The target is a DUF4843 domain-containing protein.

Target sequence: MKQLFIYILLLFMTVACKKIDKLTHFYLNYQTRVTIEQTDISGISFDVRSSIIPTNSDSIFTAQHTSADHVNQIILKQVSLFIVNTDSIQPGTIQSIEIYVLGEGSSDKLIAWTYHITNEMYAPFILSTTTDDLIDYLKKPQIQYRIHGELSGDQVFNIILNIETQYFSSATIVSER

Starting minibinder: QNDDDYEELTEEELEELYQRYKDDKDHDAADILNIVRQEYGVANAWLFIAYYLKRRREDKAAQ

This is the structural model for those sequences.
Amino acid sequence: MKQLFIYILLLFMTVACKKIDKLTHFYLNYQTRVTIEQTDISGISFDVRSSIIPTNSDSIFTAQHTSADHVNQIILKQVSLFIVNTDSIQPGTIQSIEIYVLGEGSSDKLIAWTYHITNEMYAPFILSTTTDDLIDYLKKPQIQYRIHGELSGDQVFNIILNIETQYFSSATIVSER
Amino acid sequence: QNDDDYEELTEEELEELYQRYKDDKDHDAADILNIVRQEYGVANAWLFIAYYLKRRREDKAAQ
């Protein structure tokens, strides 16, 4: 009877150890401004890079009691943008937008887009987003965006965009063992 | 910011906020979004920035 109790206890300990992986869920939010200058425009197409964006991922992971190695997925939940300098830029000036994420050691990846910007759409825009896991980009200390798109015609003024990205992360809580 | 505690701004409140910021030379539209987000929550901030940008365009067209 004592031996049976010991075996049952050991079984519970091994099962509990294997089945006690706790999850945490948290957001990663970034805001950046991007300026489209005349030198970024070829014909009606533009292609511009954002500043380097620090992710602060390691600090955020630590605060969530996890680490980069225990992040299960990071998905892009929403991308919002608007034209900051509306006094100089008419609605409908931008016809389409594609946003790529760039990361060290990774190829450019299309993460957000819109091809249906109408003259009746005043900023802000909500873009379509990839459903792909972006952990390989967001676990790194830095990211950068590349913004590609088309204009309705010639532009005299620079276009200043405010871009906000929200990512959702699921990770396993790490305990010291 | 958490949206749970914020009621949606009325059109009158949006116009009052517009009048506050329309002549603000220290803040651009992205700065204003951030200020309103902190004071009125995320949903109201996006609601206001849409109102603000439209009203700026209307005011420019009337010049």

Every structure here is a computed model of the complex, and every effect on binding is predicted from those models rather than measured.

## Edits at 20, 30, 33 and 57

What happens when the binder gets glutamine in place of Arg20, glutamate in place of Ala30, methionine in place of Leu33 and alanine in place of Arg57? Arg20 has no stable target contact, while the others touch the target's Asn162, Phe82 and Tyr122, respectively.

The mutant is expected to reduce affinity sharply against the starting design, our reference. It yields no reliable bound structure, and no single edit can be blamed.

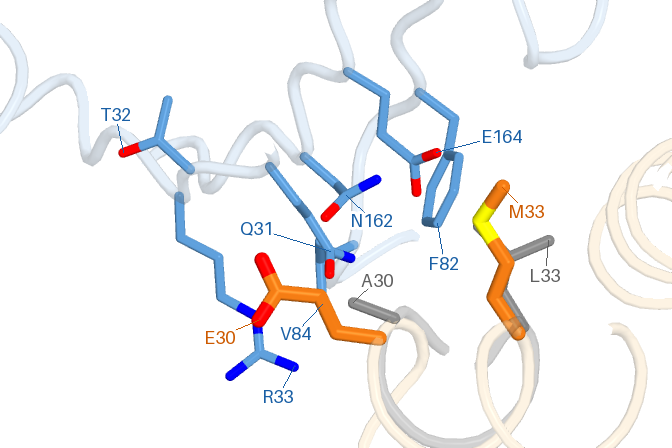
Glutamate in place of Ala30 and methionine in place of Leu33, overlaid on the reference pose, with old side chains gray, new ones orange and target residues, including Phe82 and Asn162, blue. In every panel, a dashed line is a polar contact in that particular model; the discussion ignores those that don't recur across predictions.

## Leucine at 46

Can the binder use leucine in place of Trp46, which lies against the target's Ser80, Phe82, Pro124 and Glu164?

The edit is predicted to be strongly deleterious, leaving the binder's placement uncertain. This particular interface may depend on the ring's broad coverage.

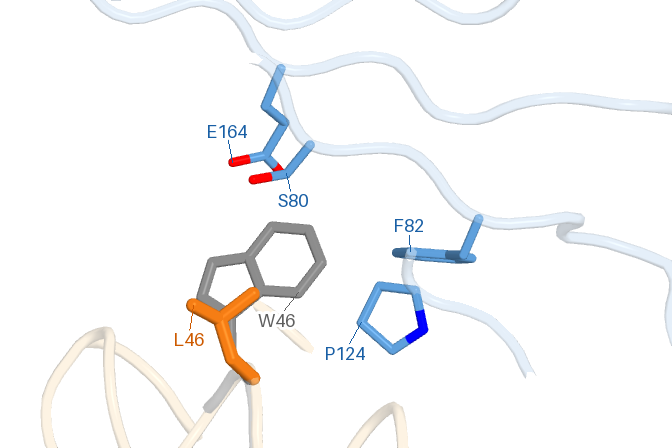
Leucine in place of Trp46, overlaid on the reference pose beside target Ser80, Phe82, Pro124 and Glu164.

## Leucine at 30

What about leucine in place of Ala30, which rests on the target's Asn162?

Affinity is expected to fall steeply, and no convincing complex forms. This spot on the binder's second helix probably has little room beyond a methyl group.

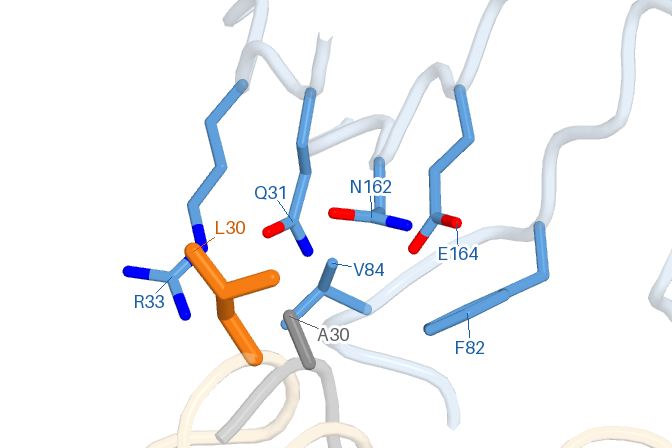
Leucine in place of Ala30, superimposed on the reference near target Val84 and Asn162.

## Edits at 29, 31, 53 and 57

How does the binder fare with leucine in place of Ala29, threonine in place of Asp31, phenylalanine in place of Leu53 and alanine in place of Arg57? Ala29 and Leu53 touch target Phe82, Asp31 pairs with target Arg33, and Arg57 meets target Tyr122.

Together they are predicted to be highly deleterious. The modelled arrangement is unreliable, and the four effects cannot be separated.

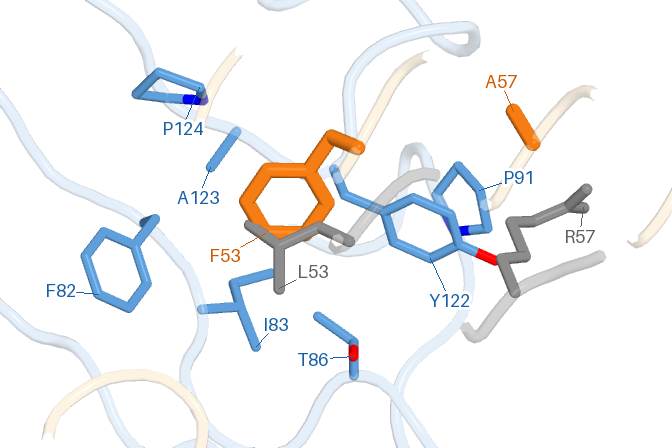
Phenylalanine in place of Leu53 and alanine in place of Arg57, near target Phe82 and Tyr122.

## Leucine at 34

What does leucine do in place of Asn34, a hydrogen-bond partner of the target's Gln31?

It is expected to reduce affinity greatly, with no clear binding mode. Leucine is similar in size but cannot hydrogen-bond through its side chain, which may explain the loss.

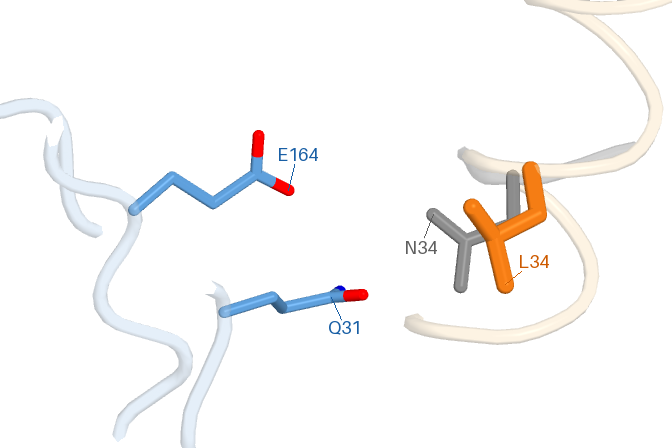
Leucine in place of Asn34, overlaid on the reference pose near target Gln31 and Glu164.

## Aspartate at 53

How does aspartate do in place of Leu53, which leans on the target's Phe82?

This mutant is predicted to be severely deleterious and cannot be placed with confidence. Aspartate likely gives up the nonpolar contact while being too short to reach a polar partner.

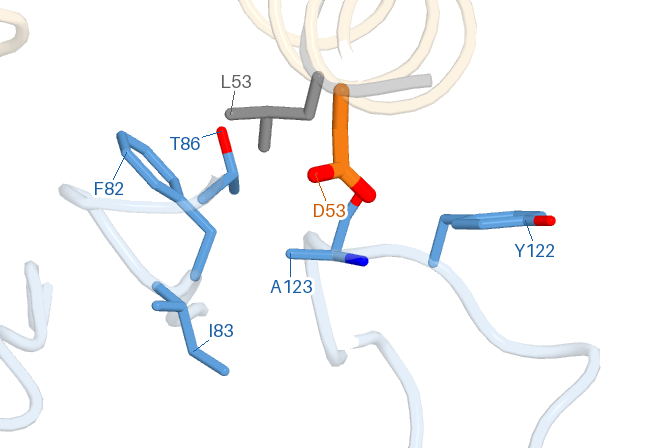
Aspartate in place of Leu53, superimposed on the reference near target Phe82 and Thr86.

## Glutamate at 28

What follows from glutamate in place of Asp28, a loop residue that forms a salt bridge with target Arg33 and touches target Val84?

The edit is expected to reduce affinity drastically, and the bound structure becomes doubtful. Since the charge is unchanged, aspartate's exact reach or its fit in the loop probably matters.

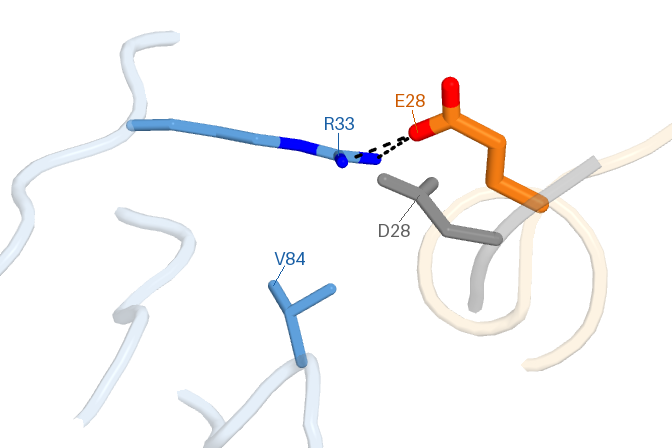
Glutamate in place of Asp28, beside target Arg33 and Val84.

## Phenylalanine at 57

Does phenylalanine work in place of Arg57, which lies along the target's Tyr122?

It is predicted to be strongly deleterious, with no trustworthy complex. A rigid ring may fit beside this target loop less easily than a flexible polar chain. The starting design remains the reference.

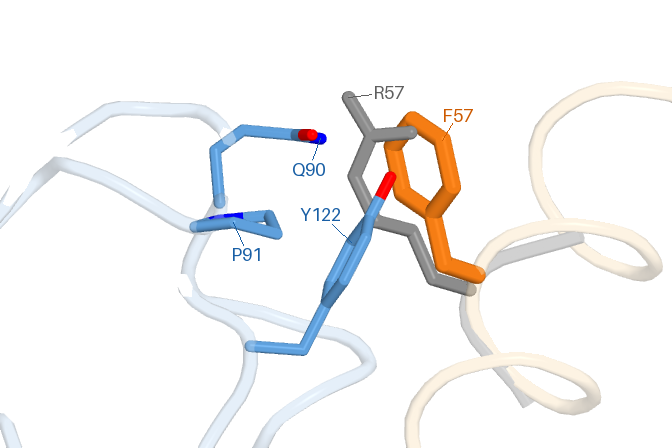
Phenylalanine in place of Arg57, overlaid on the reference pose near target Pro91 and Tyr122.

## Edits at 31, 33, 53 and 60

What comes of threonine in place of Asp31, tyrosine in place of Leu33, glutamine in place of Leu53 and arginine in place of Lys60? Asp31 pairs with target Arg33, both leucines touch target Phe82, and Lys60 rests on target Asp87 and hydrogen-bonds to its backbone.

The combination is expected to enhance affinity and becomes the reference. Tyr33 keeps the Phe82 contact and adds packing and a hydrogen bond with target Glu164. Gln53 hydrogen-bonds to the target's Thr86 and Ile83 backbone and touches its Tyr122. Arg60 forms a salt bridge with Asp87, while Thr31 only grazes Arg33. Elsewhere, the binder's Ala29 and Trp46 leave Phe82.

The new polar links plausibly outweigh the lost salt bridge, though no edit can take the credit alone.

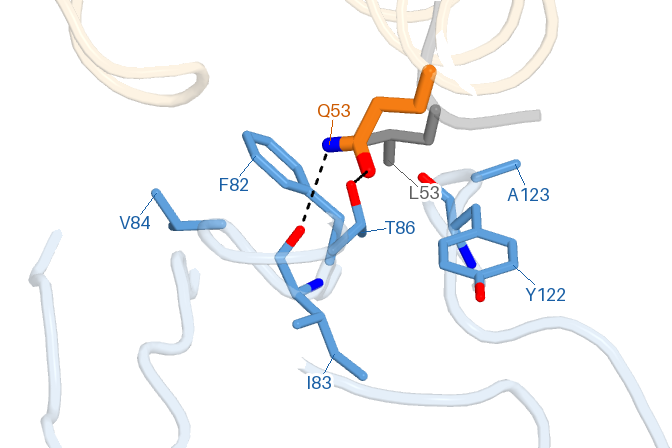
Glutamine in place of Leu53, among target Phe82, Ile83, Thr86 and Tyr122.

## Glutamate at 53

What if glutamate stands in place of Gln53, with its hydrogen bonds to the target's Ile83 backbone and Thr86?

The edit is predicted to be beneficial and is carried forward. Glu53 only brushes Thr86 in this model, so its own contacts do not explain the gain. The binder may settle differently: its Ala30 and Tyr33 gain contact with target Asn162, and its Arg37 takes over from Tyr33 in pressing against target Glu164.

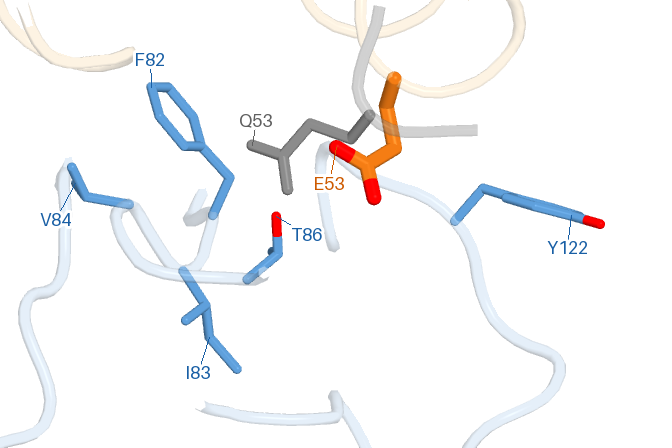
Glutamate in place of Gln53, near target Ile83, Thr86 and Tyr122.

## Threonine at 30

Can threonine serve in place of Ala30, now nestled against the target's Val84 and Asn162?

A large drop in affinity is expected, and the binder finds no dependable position. As with leucine here, crowding is the likely cause, and threonine also suits helices less well than alanine.

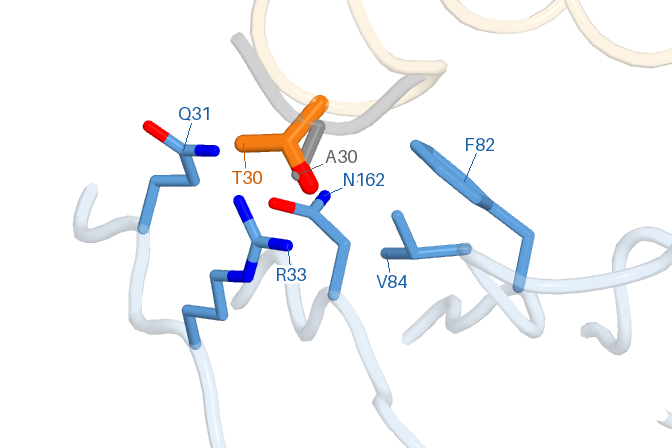
Threonine in place of Ala30, beside target Val84 and Asn162.

## Alanine at 57

On its own, what does alanine do in place of Arg57, the neighbour of target Tyr122?

It is predicted to be deleterious. Ala57 makes no lasting contact with the target, presumably because a methyl group cannot reach the tyrosine.

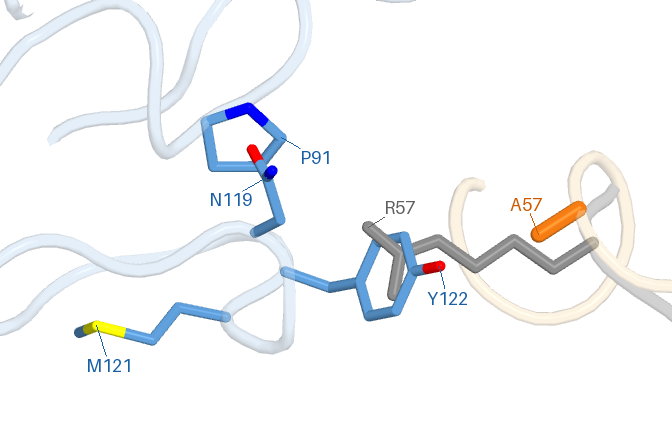
Alanine in place of Arg57, near target Met121 and Tyr122.

## Leucine at 46, revisited

How does the current reference respond to leucine in place of Trp46? Here the tryptophan touches the target's Gln78, Ser80 and Glu164, with a hydrogen bond to Ser80.

This time the edit is expected to enhance affinity, and the mutant becomes the reference. Leu46 sits against target Ser80 and Pro124. The intervening edits may anchor the binder well enough that a compact side chain suits this site, especially as tryptophan no longer reaches target Phe82.

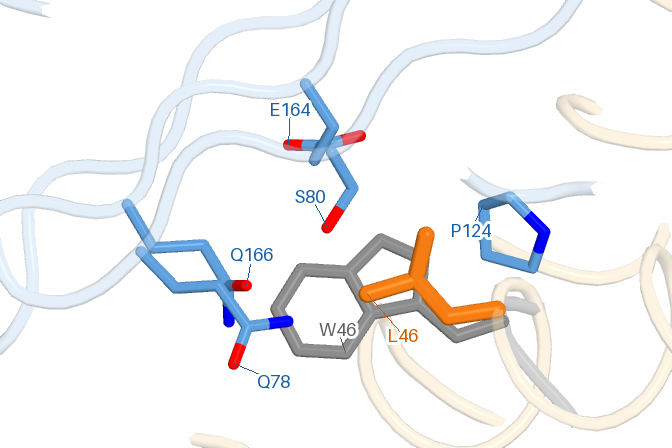
Leucine in place of Trp46, among target Gln78, Ser80, Pro124 and Glu164.

## Glutamine at 57

And glutamine in place of Arg57, which still lies against target Tyr122?

The edit is predicted to be neutral, so the reference stays. Gln57 keeps that contact, while the binder's Glu53 shifts from target Ala123 to Tyr122. Reach and flexibility seem to matter more here than charge.

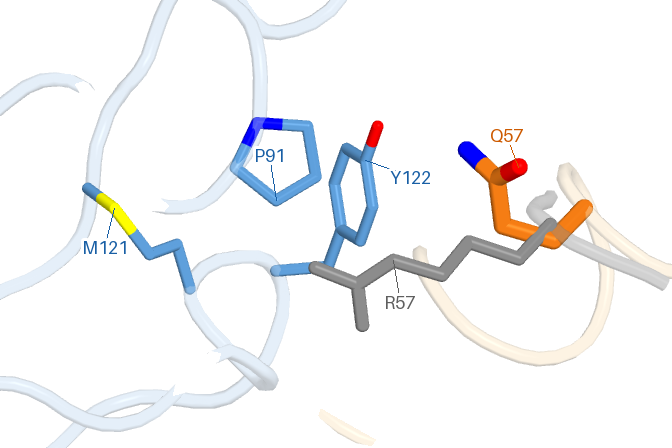
Glutamine in place of Arg57, near target Pro91, Met121 and Tyr122.

## Isoleucine at 50

What is the effect of isoleucine in place of Ala50, which just skims the target's Ala123 and Pro124?

It is expected to reduce affinity severely, and no credible complex emerges. A light contact need not mean spare room, and the branched side chain may push the third helix off this target loop.

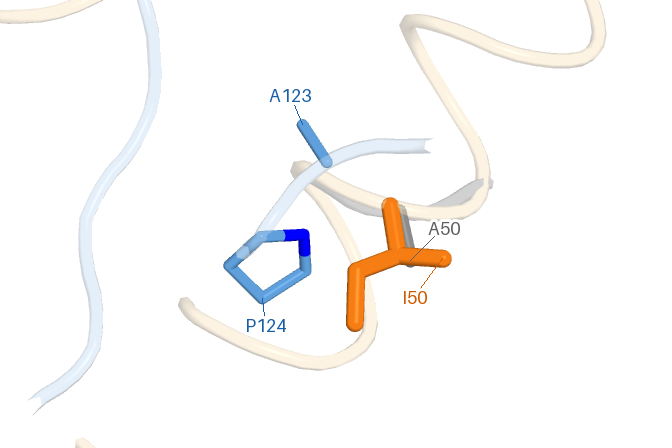
Isoleucine in place of Ala50, superimposed on the reference beside target Ala123 and Pro124.

## Lysine at 29

How does lysine fare in place of Ala29, which touches the target's Val84?

This mutant is predicted to be neutral and is not kept. Lys29 touches target Phe82 and Val84 and hydrogen-bonds to the target's Ile83 backbone and Thr86. The cost of immobilising and partly burying a charged chain may cancel those gains.

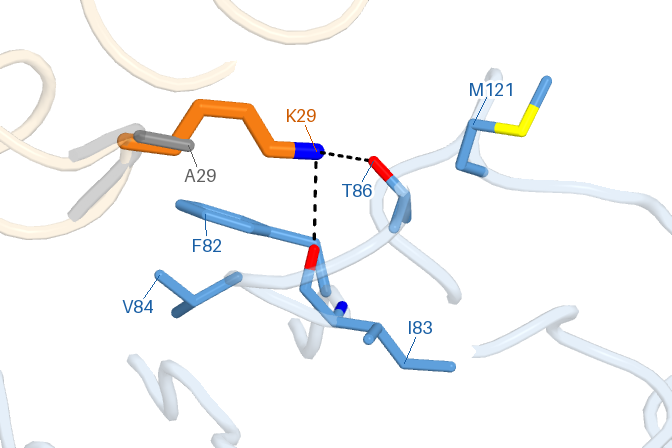
Lysine in place of Ala29, among target Phe82, Ile83, Val84 and Thr86.

## What this target wants

The best design carries Thr31, Tyr33, Leu46, Glu53 and Arg60, which together are expected to enhance affinity greatly over the start.

Final sequence: QNDDDYEELTEEELEELYQRYKDDKDHDAATIYNIVRQEYGVANALLFIAYYEKRRREDRAAQ

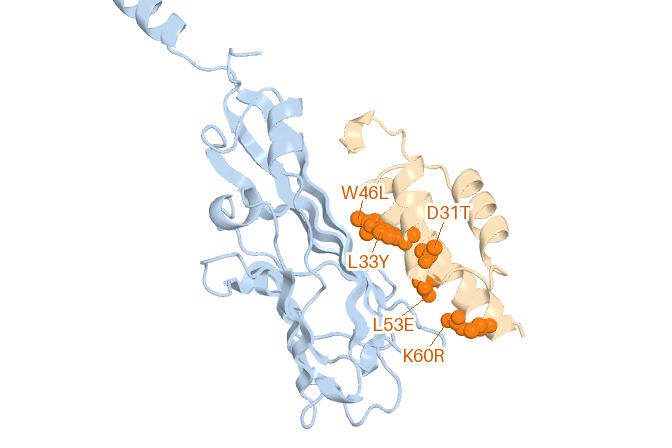
The final complex, with the target pale blue, the binder pale orange and side chains that differ from the start as orange spheres.

The predictions favor a close fit with well-placed polar groups along the binder's second helix. Tyr33 covers target Phe82, and both it and Arg37 bond to target Glu164. Asn34 offers an amide to target Gln31, and in the preceding loop the short acid Asp28 pairs with target Arg33.

On the third helix, they favor aliphatic side chains followed by long polar ones. Val42, Leu46 and Ile49 cover the target's strands and its Pro124. In the final model Glu53 hydrogen-bonds to target Thr86, while Arg56 and Arg60 form salt bridges with target Asp87. Position 57 takes arginine or glutamine against target Tyr122.

The predictions argue against enlarging the binder's Ala30 or Ala50, lengthening Asp28, or using leucine at 34, aspartate at 53, or alanine or phenylalanine at 57. They also suggest that extra contacts alone need not help, and that edits deserve retesting once the surrounding interface changes, as position 46 shows.